# Reshaping a nanobody interface on a hemerythrin-like protein

The target was a hemerythrin-like domain-containing protein from Oceanospirillum, possibly a single domain of it. The site combined two helical segments, distant in sequence, with the loop following each. Nothing here was measured: all structures and effects are computed predictions.

Target sequence: MSDLIADLRTQHYDQPAMDKAHHRFTALLGALPLATKQAIPALLASLRREVIDHFDQEERFMQMTGYERYDAHREQHQLFLKQLDEYQNVLESGGADIQKVHWSLCQWQHDHEKIWDEPLASFLNYNASWHPHHIEEAS

Starting nanobody: QVQLVESGGGLVQPGRSLRLSCAASGYTISGFVMAWYRQAPGKQRELVASINRSSRTYYADSVKGRFTISRDNGKNTVYLQMNSLKPEDTAVYYCNVIFGNYWGQGTQVTVSS

Predicted starting complex, target first:
């Protein structure tokens, strides 16, 4: 549990917009197991808003560049939003504890960033590294 | 010397067509996402269209169905076919690698009766 959240806090992909969004989401995740029962619904709503903004930003980048894995990556975003709604419902019904939900969210973020976001960041950074004096830098 | 040189602009009446060219010299563009941008007076530069190395394309909503981006990697060149031109298409058009920070002189497109 603690190793996973520490990993999330240090994950870095050299894409400032993506890294900034990941940092904001990770901070909200870290607050979840510390929240009072009364504060959890508001915190989950904040997580949902942050993740929607993050997904919209990534999807814009993927659309603008013709990214080949766009459809598959967007599907992962939609599946997570559905899962987040299910977590909210289960917590409201008393069916699961916050520690289990927190672990699952951290695992999802860790895996999503490694499997889906890291390749996207590498693709964006490759194009952004283009330089009009390419021949001079290559020497 | 590495250059992206835009050409093909001009003054045309609404409803007409223009074809812009972006020729690269000094390096190969085939591995990059190439794009056309435009900047109208007093406005921010905006992405118009892009084409990746596998020829998948993107278009801004304002130009979908009217503009077509293409690439000829053998000629190291990117094109923008602009059909059904409107006065709001008036701008300086620039070619670049997507999200690139180097800009050439561009080519002026003016759509006016």
């Amino acid at each position: 549990m603690s190793d996973l959240i520490a990993d999330l806090r240090t994950q870095h992909y050299d894409q400032p917009a993506m890294d900034k969004a990941h940092h904001r989401f990770t901070a909200l995740l870290g607050a979840l197991p510390l929240a009072t029962k009364q504060a959890i619904p508001a915190l989950l709503a904040s997580l949902r808003r942050e993740v929607i903004d993050h997904f919209d930003q990534e999807e814009r980048f993927m659309q603008m560049t013709g990214y080949e894995r766009y459809d598959a990556h967007r599907e992962q975003h939609q599946l997570f939003l559905k899962q987040l709604d299910e977590y909210q419902n289960v917590l409201e019904s008393g069916g699961a504890d916050i520690q289990k939900v927190h672990w699952s969210l951290c695992q999802w973020q860790h895996d999503h960033e490694k499997i889906w976001d890291e390749p996207l960041a590498s693709f964006l950074n490759y194009n952004a590294s283009w330089h009009p004096h390419h021949i001079e830098e290559a020497s | 010397q590495v250059q992206l040189v835009e050409s093909g602009g001009g003054l045309v009446q609404p409803g007409r067509s223009l074809r812009l060219s972006c020729a690269a010299s000094g390096y190969t563009i085939s591995g990059f996402v190439m794009a056309w941008y435009r900047q109208a007076p007093g406005k921010q530069r905006e992405l118009v269209a892009s084409i990746n190395r596998s020829s998948r394309t993107y278009y801004a909503d304002s130009v979908k169905g009217r503009f077509t981006i293409s690439r000829d990697n053998g000629k190291n060149t990117v094109y923008l076919q602009m059909n059904s031109l409107k006065p709001e298409d008036t701008a300086v058009y620039y070619c670049n690698v997507i999200f690139g920070n180097y800009w050439g002189q561009g080519t002026q497109v003016t759509v006016s009766s």

Numbering is sequential along each chain, with no antibody scheme applied. On the target, one side of the site ran through Q63, M64, T65 and G66, and the other from F123 through N127 to W130 and P132. The nanobody met them with all three CDRs and some framework. Every change was made in the nanobody and compared with the baseline, the best design up to that point.

## Trial 1: G100S

G100S, in CDR3, came out ahead in the prediction and became the baseline. The glycine had made no steady target contact, whereas serine packed against the target's W130, and the neighbouring binder residue F99 gained contact with target A128. Serine probably both added contact surface and restrained a flexible loop.

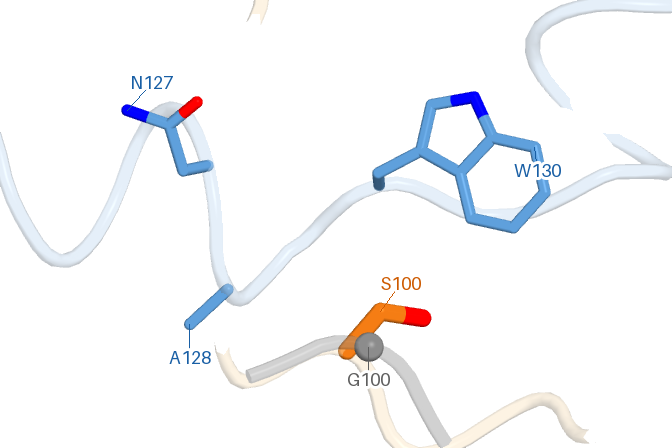
G100S near target N127, A128 and W130, with the old side chain gray, the new one orange and target residues blue. These views use one predicted model apiece and draw its polar contacts as dashes; a bond that most other predictions lack is treated as absent in the text.

## Trial 2: F32Q

In CDR1, F32Q was predicted to be strongly deleterious. The phenylalanine had lain against target Y126, N127 and W130, and with glutamine no reliable binding mode emerged. A smaller, polar side chain was presumably a poor partner for those aromatic rings.

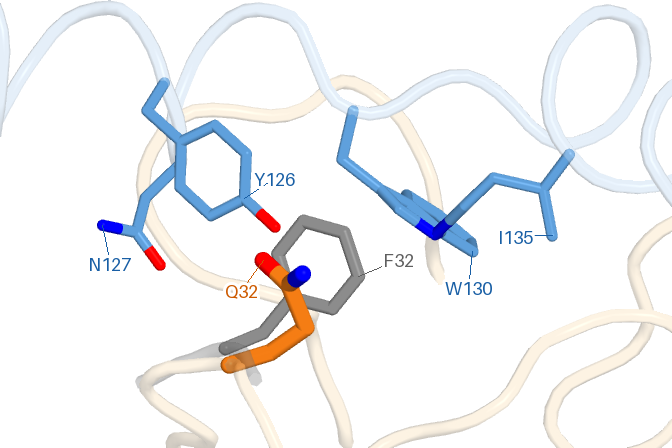
F32Q overlaid on the baseline pose, beside target Y126, N127 and W130.

## Trial 3: S50Y

The CDR2 change S50Y came out far behind in the prediction. Serine had hydrogen-bonded to the backbone of target M64, while the tyrosine variant could not be placed with confidence. So close an approach to the main chain probably left no room for a ring.

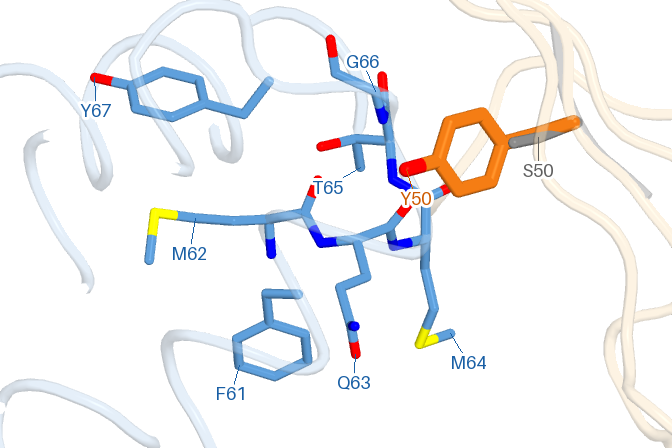
S50Y superposed on the baseline pose, near target Q63, M64, T65 and G66.

## Trial 4: F99E

F99E, in CDR3, was predicted to be highly deleterious. The phenylalanine had bridged both target segments, touching F61, M64, T65, L124 and A128, and glutamate gave no convincing complex. Burying a carboxylate in this largely nonpolar pocket would be expected to cost a great deal.

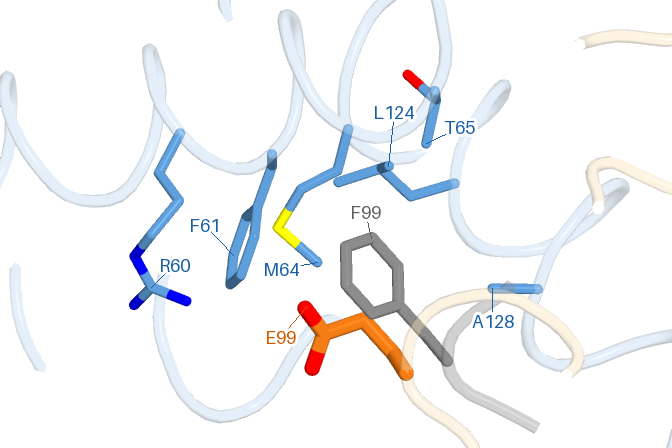
F99E among target F61, M64, T65, L124 and A128.

## Trial 5: F99Y

With F99Y, the design came out behind in the prediction. Tyrosine kept the contacts with target M64, T65, L124 and A128 but lost F61, and binder F32 lost its packing on target N127. The pocket apparently accepted a ring more readily than a charge, yet even an added hydroxyl disturbed the fit.

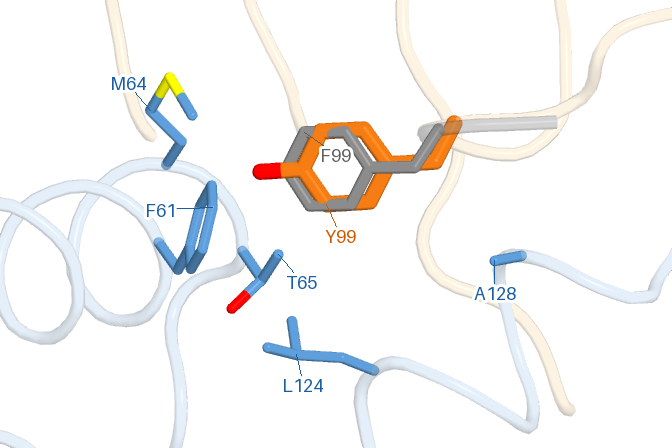
F99Y with target F61, M64, T65, L124 and A128.

## Trial 6: F32R

The predicted effect of F32R was neutral, and the baseline kept phenylalanine. Arginine still packed on target Y126 and W130, and traded the N127 contact for a hydrogen bond to the Y126 backbone. Elsewhere, binder Y102 lost contact with target H131. Arginine's long chain and flat guanidinium can lie against aromatic rings, which may explain why it stood in for phenylalanine when the shorter glutamine did not.

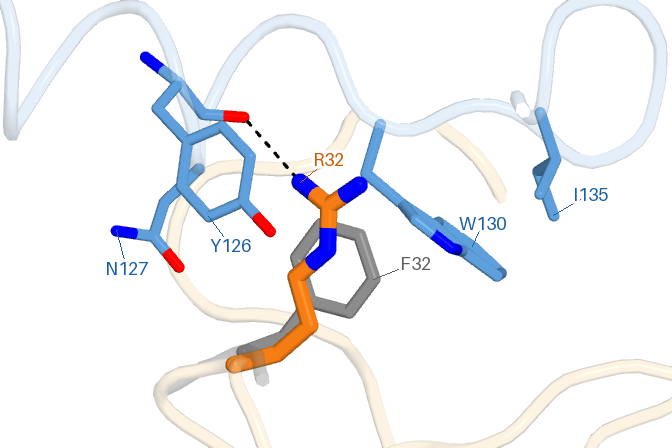
F32R beside target Y126, N127 and W130.

## Trial 7: V33Q

V33Q, in CDR1, fell far behind in the prediction. Valine had packed against target T65, F123 and N127 while its backbone hydrogen-bonded to N127. The variant had no dependable pose, suggesting that a longer, polar side chain did not fit where the two segments met.

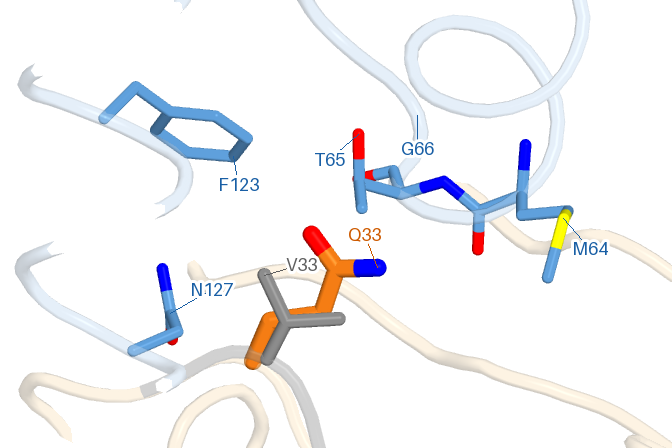
V33Q overlaid on the baseline pose, near target T65, F123 and N127.

## Trial 8: S50W

S50W was predicted to be severely deleterious. As with tyrosine, no credible complex replaced the one in which serine bonded to the target's M64 backbone. Both results pointed to a lack of space.

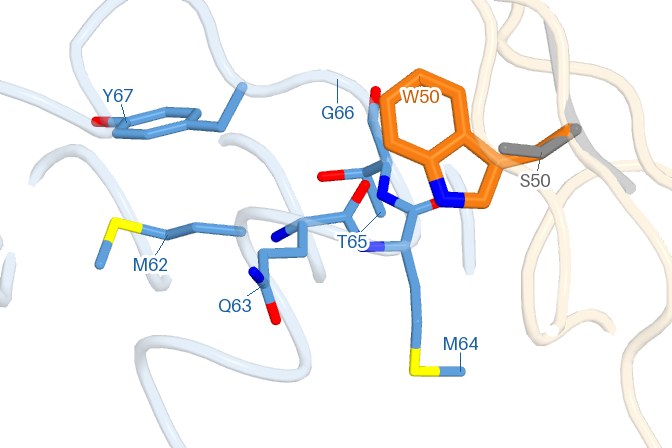
S50W superposed on the baseline pose, near target Q63, M64, T65 and G66.

## Trial 9: S100N

S100N came out level in the prediction, so serine stayed. Asparagine retained the packing on target W130 and hydrogen-bonded to the backbone of N127, A128 and W130. Binder S54 also gained a hydrogen bond to target E68, but binder F99 lost A128. The amide seemed well suited to this exposed main chain, although the extra bonds brought no net gain.

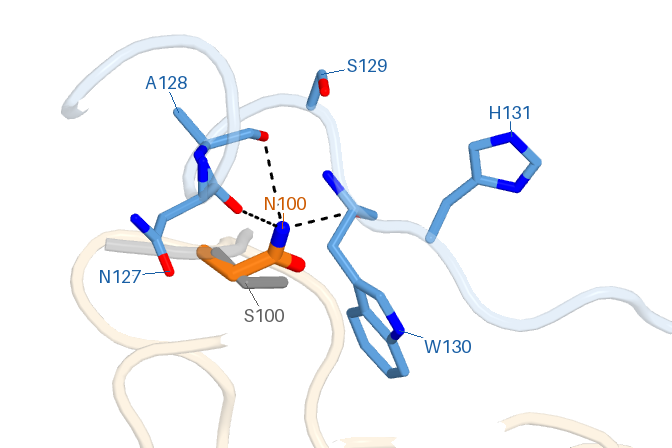
S100N alongside target N127, A128 and W130.

## Trial 10: V97L

In CDR3, V97L was predicted to be strongly deleterious. Valine had touched target N127 and W130, and leucine kept only W130. Binder I98 also lost N127, and binder V33 lost target F123. The longer side chain probably propped the surfaces apart, disrupting contacts beyond its own.

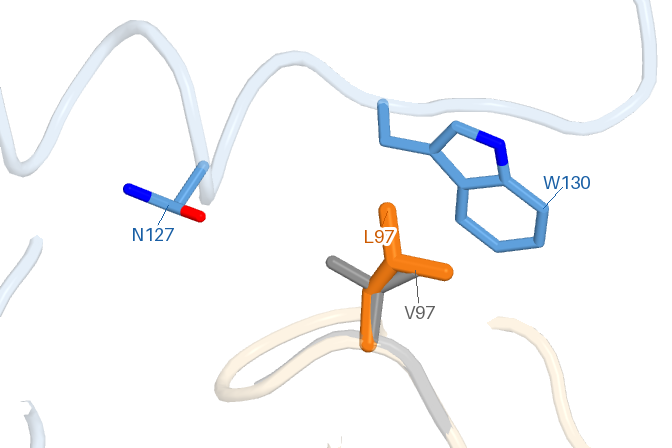
V97L near target N127 and W130, with the old binder laid onto the new pose.

## Trial 11: F32Q and S54N

F32Q combined with S54N, in CDR2, came out far behind in the prediction. Q32 only grazed target Y126 and N127 and lost W130, while N54 gave up the serine's marginal contact with target E68. The nanobody shifted, taking its V33 off target F123 and its V97 and I98 off N127. F32Q had been very damaging alone, so the result said little about S54N.

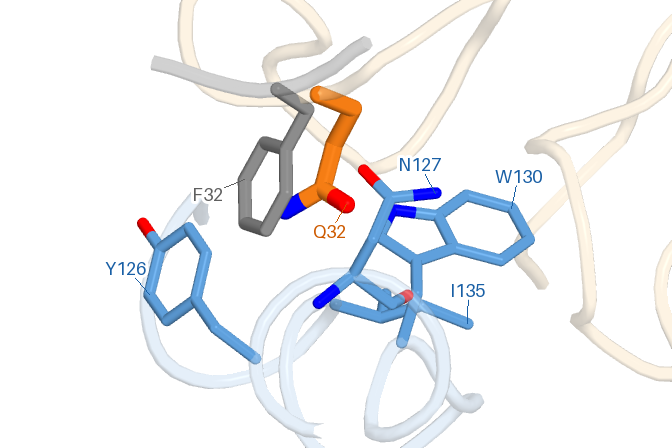
F32Q near target Y126, N127 and W130.

## Trial 12: Y58G

Y58G, in CDR2, was predicted to be highly deleterious. The tyrosine had covered target Q63 and M64, and without it the nanobody found no reliable placement. Glycine removed that packing surface and may also have loosened the local backbone.

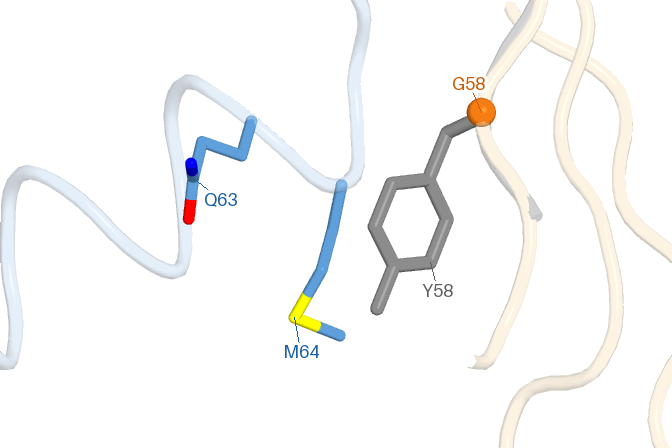
Y58G overlaid on the baseline pose, beside target Q63 and M64.

## Trial 13: Y58L and Y102F

Together, Y58L and the CDR3 change Y102F came out far behind in the prediction, with no well-defined complex. Y58 had packed on target Q63 and M64, and Y102 on W130, H131 and P132. Losing the ring at 58 would fit the glycine result, but losing the hydroxyl at 102 could also have mattered; neither change was tested alone.

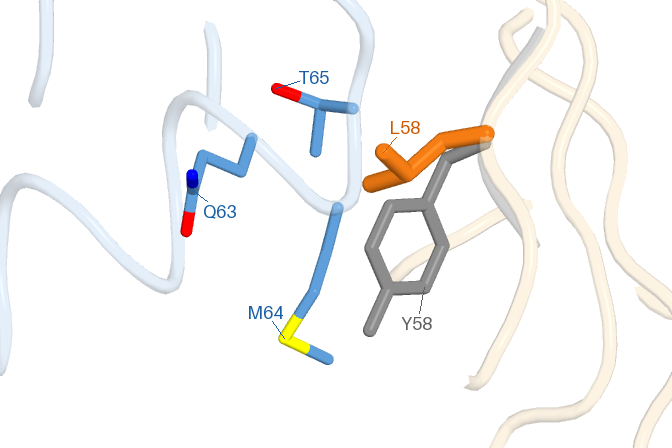
Y58L superposed on the baseline pose, near target Q63, M64 and T65.

## Trial 14: I29F

I29F, in CDR1, was predicted to be beneficial and joined the baseline. Isoleucine had made no steady target contact, but phenylalanine reached the target's W130. The ring probably supplied the length and broad surface needed to pack against the indole.

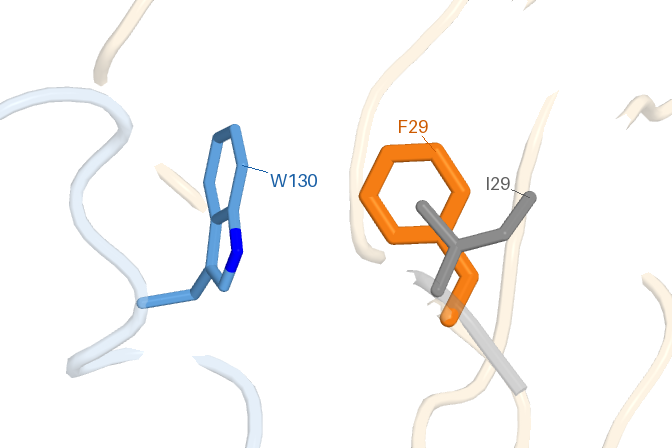
I29F with target W130.

## Trial 15: T28D and N101S

The pair T28D, in CDR1, and N101S, in CDR3, came out ahead in the prediction, and both were carried forward. Neither position made steady contact with the target before or after, so the contacts did not explain the gain. An effect on loop shape or charge was possible, but neither change could be credited individually.

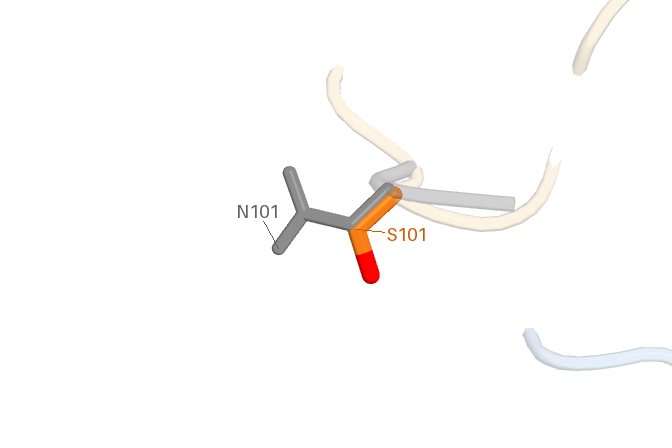
N101S, with no target residue close enough to be drawn.

## Trial 16: V97A

V97A was predicted to be deleterious. Alanine kept valine's contact with target W130 but no longer reached N127. With leucine apparently too long and alanine too short, valine seemed to match the available space.

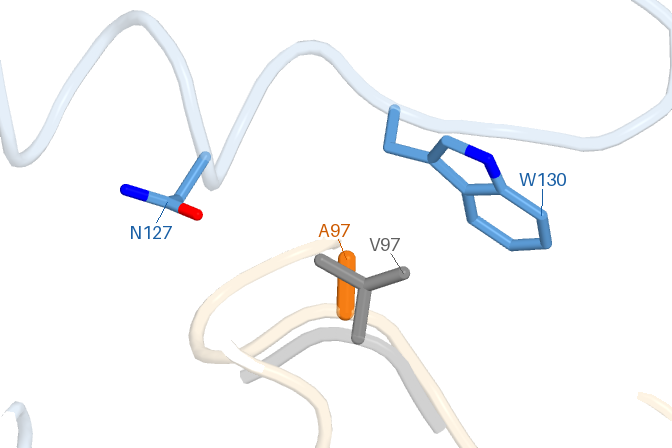
V97A beside target N127 and W130.

## Trial 17: S100G

S100G, which restored the starting residue, came out far behind in the prediction. In this baseline, serine hydrogen-bonded to the backbone of target W130, whereas glycine made no steady contact. Binder Y27 picked up packing on W130, evidently without compensating. The reversal supported the value of a polar side chain here.

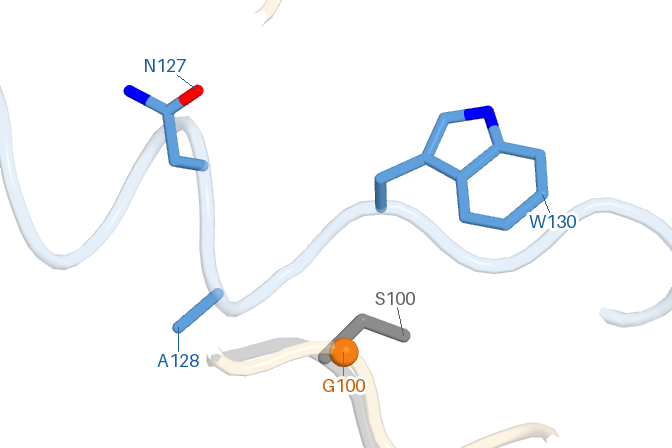
S100G near target N127, A128 and W130.

## The resulting design

The best design was the one from trial 15, carrying T28D, I29F, G100S and N101S. It came out far ahead of the start in the prediction, although its modelled interface was only moderately confident.

Final nanobody: QVQLVESGGGLVQPGRSLRLSCAASGYDFSGFVMAWYRQAPGKQRELVASINRSSRTYYADSVKGRFTISRDNGKNTVYLQMNSLKPEDTAVYYCNVIFSSYWGQGTQVTVSS

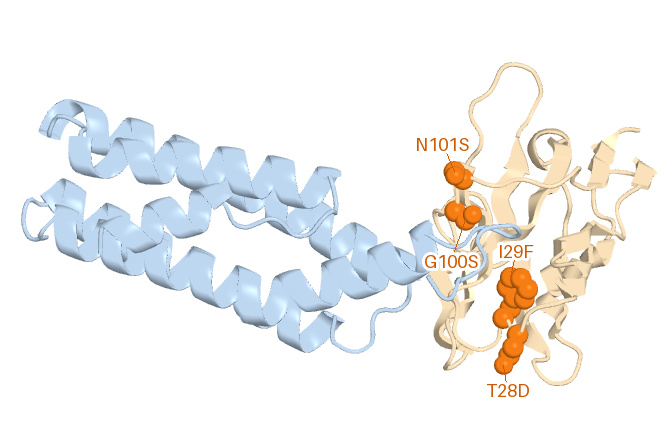
The final complex, with the target pale blue, the nanobody pale orange and side chains that differ from the start as orange spheres.

## What this target wants from a binder

The predictions favored surrounding the target's W130: phenylalanine at binder position 29, phenylalanine or arginine at 32, valine at 97, and serine or asparagine at 100 to bond with the target backbone. Between the two target segments, they favored a compact valine at binder position 33 and phenylalanine at 99 for the pocket lined by target F61, M64, L124 and A128. Along target Q63 and M64, they favored a small hydrogen-bonding serine at binder position 50 and tyrosine at 58. D28 and S101 helped as a pair, for reasons unknown.

The binder changes to avoid, by the same predictions, were large rings at 50, a carboxylate or added hydroxyl at 99, glutamine at 32 or 33, a longer or shorter side chain at 97, and glycine at 58 or 100.